# Shaping a helical minibinder against a Coprobacter protein

The target is a T9SS type A sorting domain-containing protein from Coprobacter, possibly just one domain of it: MALGLISAFNSFFTSDTKIRYTLSEDVVNANLYIYNMQGTQIKNISGLSGGAGVITINGRELKAGMYIYTLIADGKEVDTKRMILTD

The starting design is a 94-residue, three-helix minibinder: DEVEEIADALFDKLVEKVEEILADDPKVRRKVLSIIRKKMKGQIKSAVKIVYKELAEANGGKLDFLEFLEILQEQYKIFEATAEQLVEAVEEDS

Co-folded model of the target and the binder:
Amino acid sequence: MALGLISAFNSFFTSDTKIRYTLSEDVVNANLYIYNMQGTQIKNISGLSGGAGVITINGRELKAGMYIYTLIADGKEVDTKRMILTD
Amino acid sequence: DEVEEIADALFDKLVEKVEEILADDPKVRRKVLSIIRKKMKGQIKSAVKIVYKELAEANGGKLDFLEFLEILQEQYKIFEATAEQLVEAVEEDS
């Protein structure tokens, strides 16, 4: 059973965006994909494993805008959410 | 314009939340509100503009107002959580 909980927020003390996730302990391989609103894949963060984790995206890697991020665990979509990045 | 009015309303709602949390601590309240005005007001305005623009572009220039409000409510919860973290940080520093 894969339980994805994705939340994203900008840190006011750094320019980074943090994405929190939780996956079932039995997940072997997971990826986080980030798309723009046109459907273009912007990032693929691989090598995620079961349990809880946090992914940090440097604040200058992505332009300000709205994005879709999707957590795929062992080939299955677990969670998909929107995030708004500001300057 | 309408985007600025919505952004101002969200900012005012956040200010009201902070005033409620810190009703009994005016020194911390003033410090937190000063930081929020300096650092969050612009971010809130930018976020509202981004959501408006991206939704309108995705729908061929047509804004789905219910979807717009839903996304802004989600984003407001993030702003609220961020402000709560700031309150804790200021309280620790005092």

The target site combines strands, including Ser7 to Ser11 and Lys81 to Leu85, with loop residues such as Phe12, Phe13 and Met37. Every structure and outcome here is computed, not measured. The starting design has no reliable docked position.

Each candidate is made from the best design so far and compared with it. Residues belong to the binder unless assigned to the target.

## Candidate 1

With D1S, A58M and Q85E, the design ranks better and docks convincingly. Met58 on helix 2 reaches target Met37, a natural hydrophobic pairing. Glu85 on helix 3 rests against target Phe9 and forms a salt bridge with target Arg20. Ser1 makes no lasting contact. All three mutations are kept.

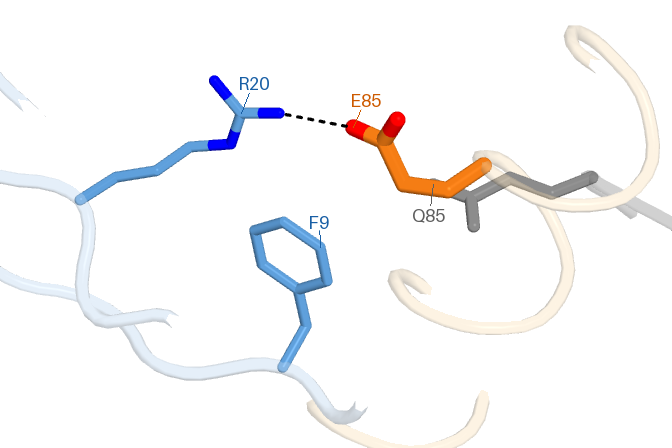
Q85E beside target Phe9 and Arg20, with the old side chain gray, the new one orange and target residues blue. In every panel, a dashed line is a polar contact in that particular model; some don't hold up in repeat predictions, and the text doesn't count them.

## Candidate 2

A47T and A81M lower predicted affinity, and the docking becomes uncertain. Ala47 had lain against target Ile84, while Ala81 had no stable partner. Both side chains grow, but the contacts do not explain the setback.

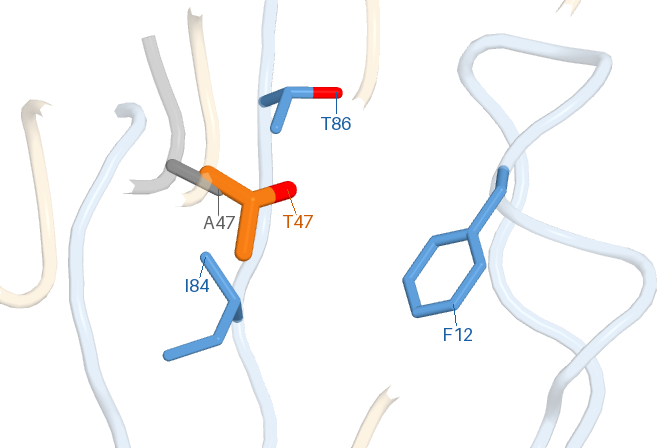
A47T with target Phe12, Ile84 and Thr86.

## Candidate 3

V51A, T82S and D93L rank worse, leaving no reliable pose. Val51 had met target Ile84, and Asp93 had no partner. Thr82 had hydrogen-bonded to the target's Asn10 backbone and touched its Phe12. Serine keeps the hydroxyl but lacks the methyl, which may matter.

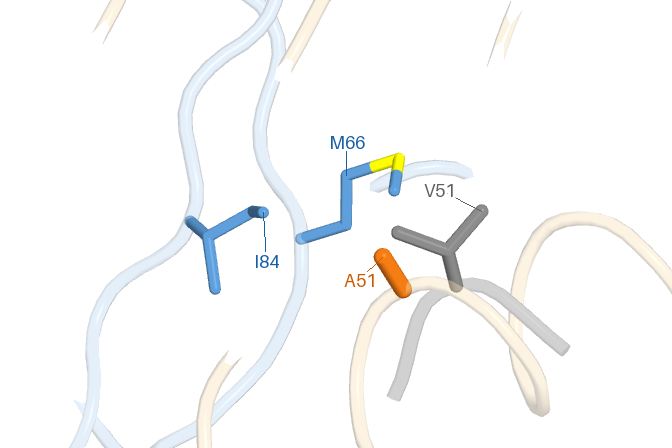
V51A with target Met66 and Ile84.

## Candidate 4

S46R, I71V and I78S raise predicted affinity and are carried forward. Arg46 stays against target Thr86, and the smaller Val71 keeps target Arg82 but leaves target Met66. Where Ile78 merely touched target Ala8, Ser78 hydrogen-bonds to its backbone and meets target Phe9. A small hydroxyl plausibly suits this exposed strand backbone. Glu74 also gains a backbone bond to target Arg82, although Glu85 loses its salt bridge.

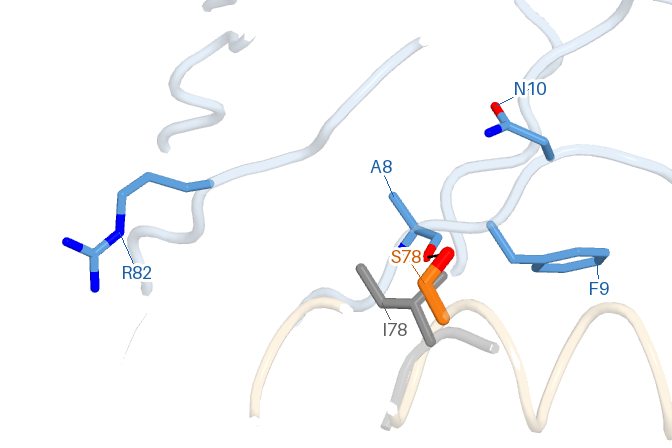
I78S with target Ala8, Phe9, Asn10 and Arg82.

## Candidate 5

Q43L, A47E and E54P rank far worse, with no dependable docking. Gln43 had only grazed target Thr86. Glu47 puts charge where alanine met hydrophobic target Ile84, and proline probably distorts helix 2 where Glu54 met target Met66.

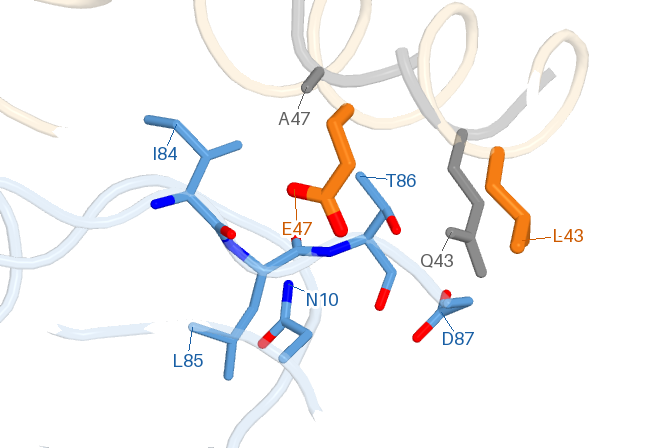
A47E and Q43L overlaid on the earlier pose, near target Asn10, Ile84 and Thr86.

## Candidate 6

Under E54P, E74K, T82V and E85D, predicted affinity is far lower and the pose is unresolved. Besides the proline, Lys74 reverses a charge that paired with target Arg82. Val82 lacks the hydroxyl for bonding to target Asn10, and the shorter Asp85 may miss glutamate's hydrogen bonds to target Ser11 and Phe12. Any could be responsible.

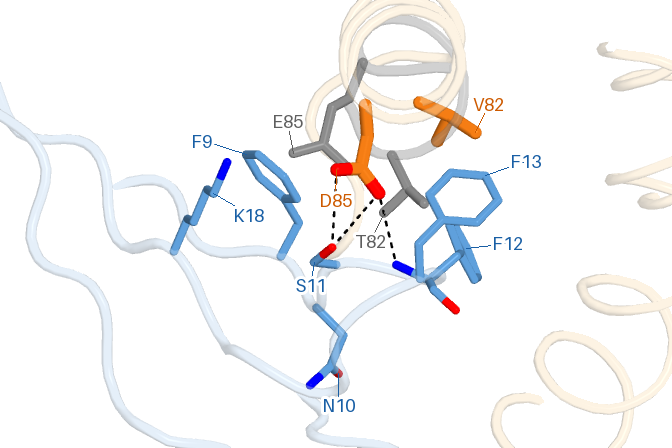
E85D and T82V with target Phe9, Asn10, Ser11 and Phe12.

## Candidate 7

V51A, E54T, A81M and A89V rank better, and all are kept. Ala51 only brushes target Ile84 and Met66, while Thr54 adds target Met37 to its Met66 contact. Met81 extends from target Phe9 to Phe13, and Val89 adds target Asn10 to Phe13. The binder shifts, bringing Ile36 and Met40 onto target Phe13, so better covering of that ring may help. V51A and A81M both appeared in losing candidates, suggesting that context matters.

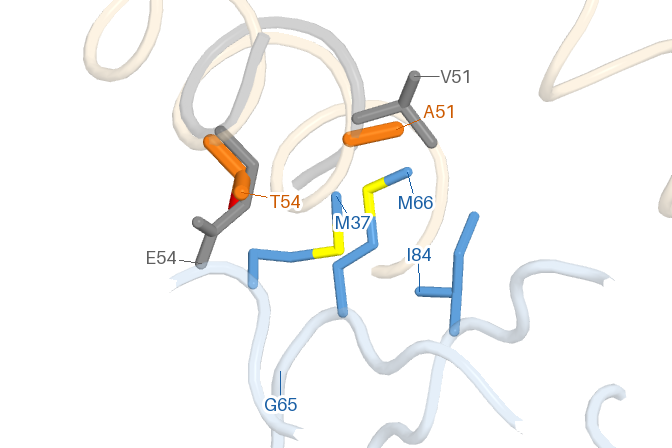
E54T and V51A with target Met37, Met66 and Ile84.

## Candidate 8

E67D, V71F, M81V and V90G give a far lower predicted affinity. Asp67 preserves the salt bridge to target Arg82, and bulky Phe71 reaches further, to target Met83 and Ile84. However, positions 81 and 90 both lose target Phe13, as do Ile36 and Met40 when the binder shifts. Uncovering that ring may outweigh the new contacts.

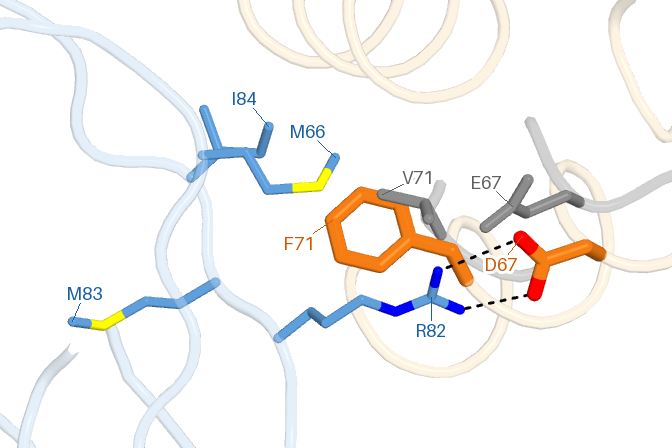
V71F and E67D with target Met66, Arg82, Met83 and Ile84.

## Candidate 9

I36L and E74K rank far worse, and no clear pose emerges. Leucine is a conservative replacement for Ile36, which touched target Phe13. Lys74 is the likelier cause, since it places positive charge beside target Lys81 and Arg82.

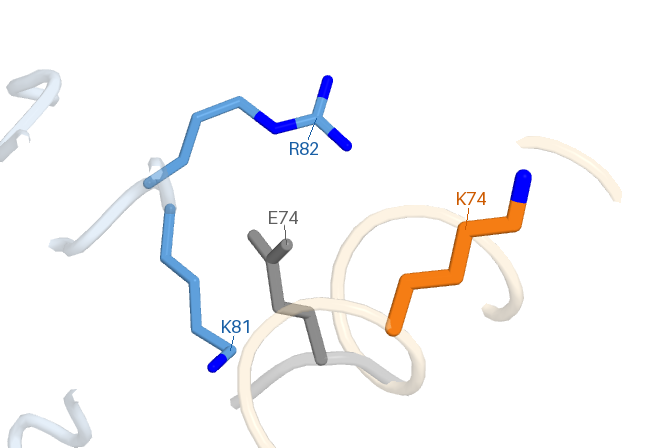
E74K overlaid on the earlier pose, beside target Lys81 and Arg82.

## Candidate 10

Predicted affinity is far lower with L55F, Q75M, S78T and V90S. Phe55 still meets target Met66, and Thr78 trades target Ser7 for Ala8 and Phe9. Met75 keeps target Ile84 but cannot make glutamine's hydrogen bond to the target's Arg82 backbone. Ser90 leaves target Phe13 as the binder shifts. Both losses could contribute.

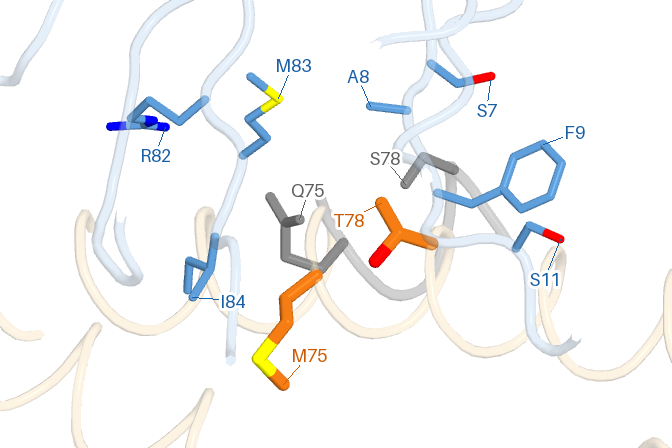
Q75M and S78T with target Ala8, Phe9, Arg82 and Ile84.

## Candidate 11

L14A, S78L, L86N and V89L rank far worse. Ala14 no longer reaches target Phe12. Asn86 gives up target Phe13 to touch and hydrogen-bond with target Phe12, while Leu89 keeps Phe13 but loses target Asn10. Leu78 sits against target Ala8, and its bulk may push helix 3 outward, since Glu74 and Glu80 lose hydrogen bonds.

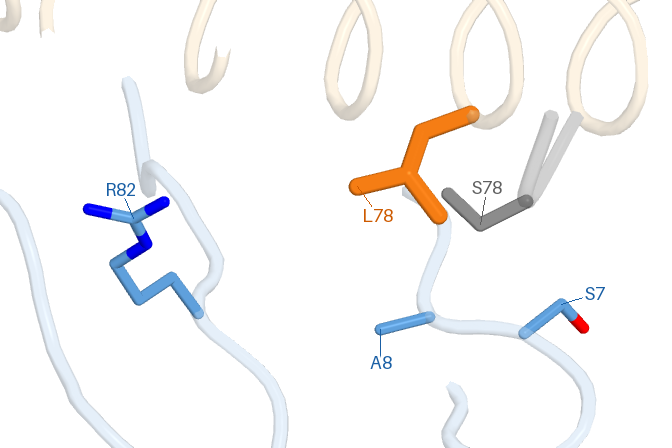
S78L with target Ser7, Ala8 and Arg82.

## Candidate 12

M58Q, F79N, E80N and E92D leave predicted affinity far lower and the docking doubtful. Polar side chains replace Met58 and Phe79, which covered the target's hydrophobic Met37 and Phe13. The shorter Asp92 may strain the salt bridge to target Lys18. Position 80 bonded to target Arg20 through its backbone, so that mutation's role is unclear.

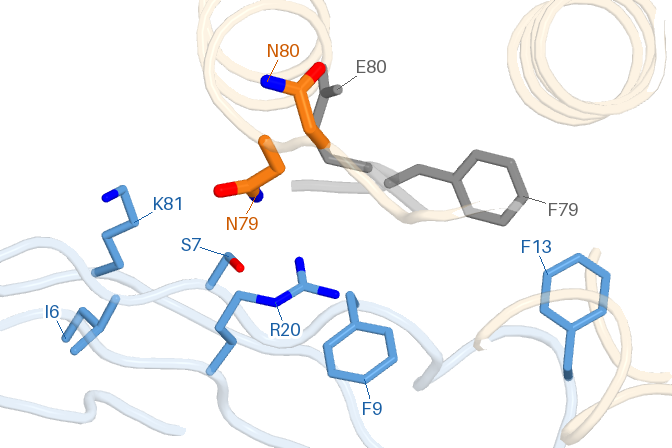
F79N and E80N overlaid on the earlier pose, near target Phe9, Phe13 and Arg20.

## Candidate 13

A47T and K53R rank better, making this the best design so far. Thr47 keeps target Ile84 but releases target Phe12, and position 53 still has no partner. The binder shifts: Ile35 and Lys39 reach target Phe12 and Glu70 pairs with target Arg82, while Ile36 and Met40 leave target Phe13. Losing those last contacts is evidently tolerable here. A47T lost in candidate 2, so its effect may depend on its surroundings.

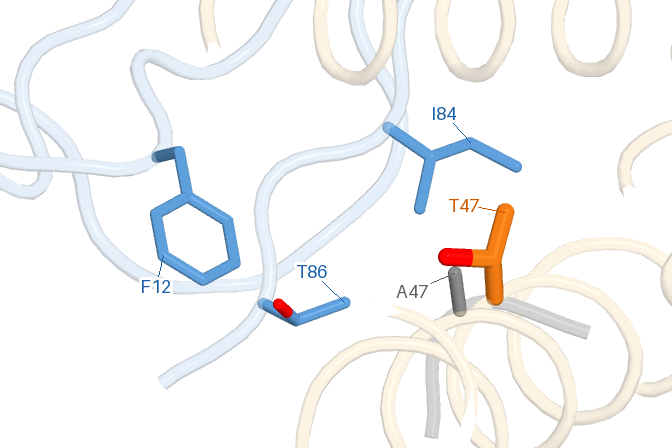
A47T with target Phe12, Ile84 and Thr86.

## Candidate 14

With R46K, E74Q and S78T, predicted affinity is lower. Lys46 retains target Thr86. Neutral Gln74 keeps the backbone bond to target Arg82 but loses the salt bridge, and Glu70 loses its bridge too. Thr78 touches target Ala8 without serine's hydrogen bond. These missing polar links probably account for the decline.

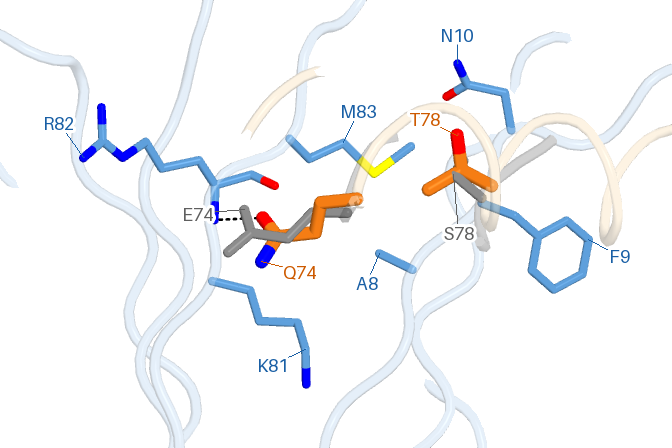
S78T and E74Q with target Ala8, Phe9, Lys81 and Arg82.

## Candidate 15

M40F, Q43K and Q73D leave the ranking essentially unchanged and are not kept. Phe40 meets target Phe12 as methionine did, Lys43 still only skims target Thr86, and position 73 stays clear of the target. These positions appear fairly tolerant.

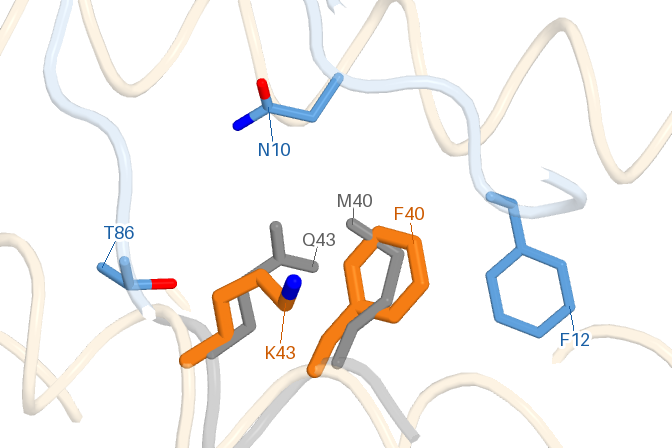
M40F and Q43K with target Asn10, Phe12 and Thr86.

## Candidate 16

R46F, M81R, E85Q and L86F rank far worse. Phe46 adds target Ala64, and Phe86 keeps target Phe12 and Phe13. But Arg81 brings like charge close to target Arg20, where methionine had fitted. Gln85 retains only target Phe9, losing both hydrogen bonds and a salt bridge to target Lys18. Both mutations plausibly clash with this patch's positive charge, one by repulsion and one by lost attraction.

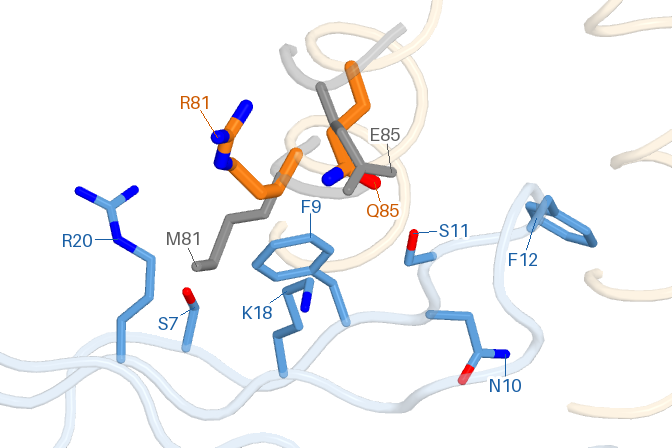
E85Q and M81R with target Phe9, Ser11, Phe12, Lys18 and Arg20.

## Candidate 17

Q43K and T82S lower predicted affinity. Lys43 moves onto target Phe12 and Thr14, while Ser82 loses both the bond to target Asn10 and the contact with target Phe12. Since Q43K was tolerated in candidate 15, T82S is the stronger suspect. Threonine's methyl may hold its hydroxyl in place.

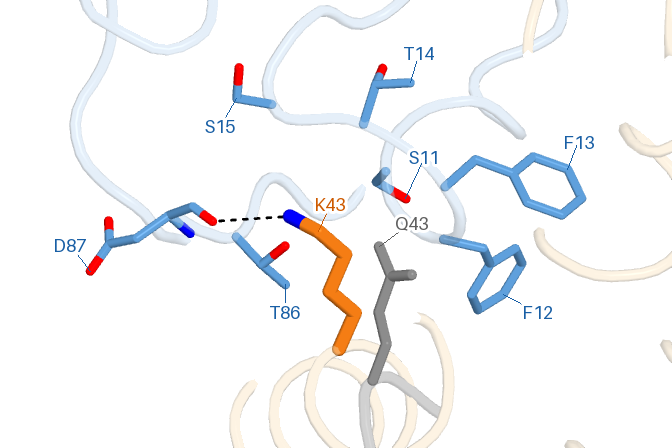
Q43K with target Phe12, Thr14 and Thr86.

## The final design

Candidate 13 is the best overall, ranking far better than the start with a confidently predicted interface: SEVEEIADALFDKLVEKVEEILADDPKVRRKVLSIIRKKMKGQIKRTVKIAYRTLAEMNGGKLDFLEFLEVLQEQYKSFEMTAEELVEVVEEDS

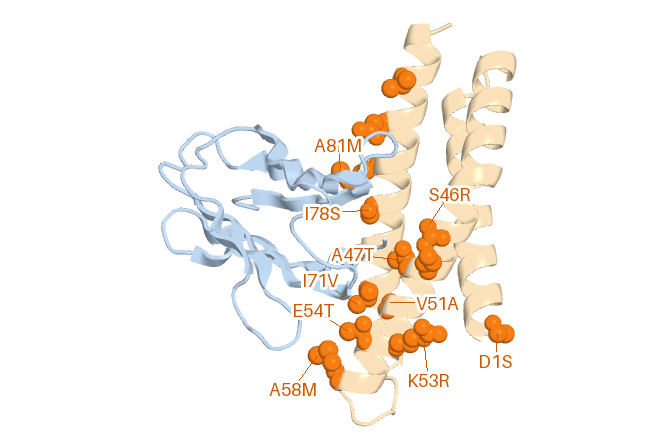
The final complex, with the target pale blue, the binder pale orange and side chains that differ from the start as orange spheres.

## What this target wants

The predictions favor a polar helix 3 face along the target's strands, though mutations always came in groups, so individual roles are inferred. Glu67, Glu70 and Glu74 pair with target Arg82, and Glu85 pairs with target Lys18 while bonding to target Ser11 and Phe12. Gln75, Ser78 and Thr82 hydrogen-bond to target backbone, and every replacement tried for them was part of a losing candidate.

Hydrophobic packing completes the interface. Met81 covers target Phe9, while Ile35, Met40, Leu86 and Val89 share target Phe12 and Phe13. On helix 2, Thr47 and Ile50 meet target Ile84, Thr54 and Leu55 meet target Met66, and Met58 meets target Met37.

The predictions argue against positive charge at 74 or 81, neutralizing Glu74 or Glu85, anything bulkier than serine at 78, proline within helix 2, and polar replacements for residues that cover the target's hydrophobic patches.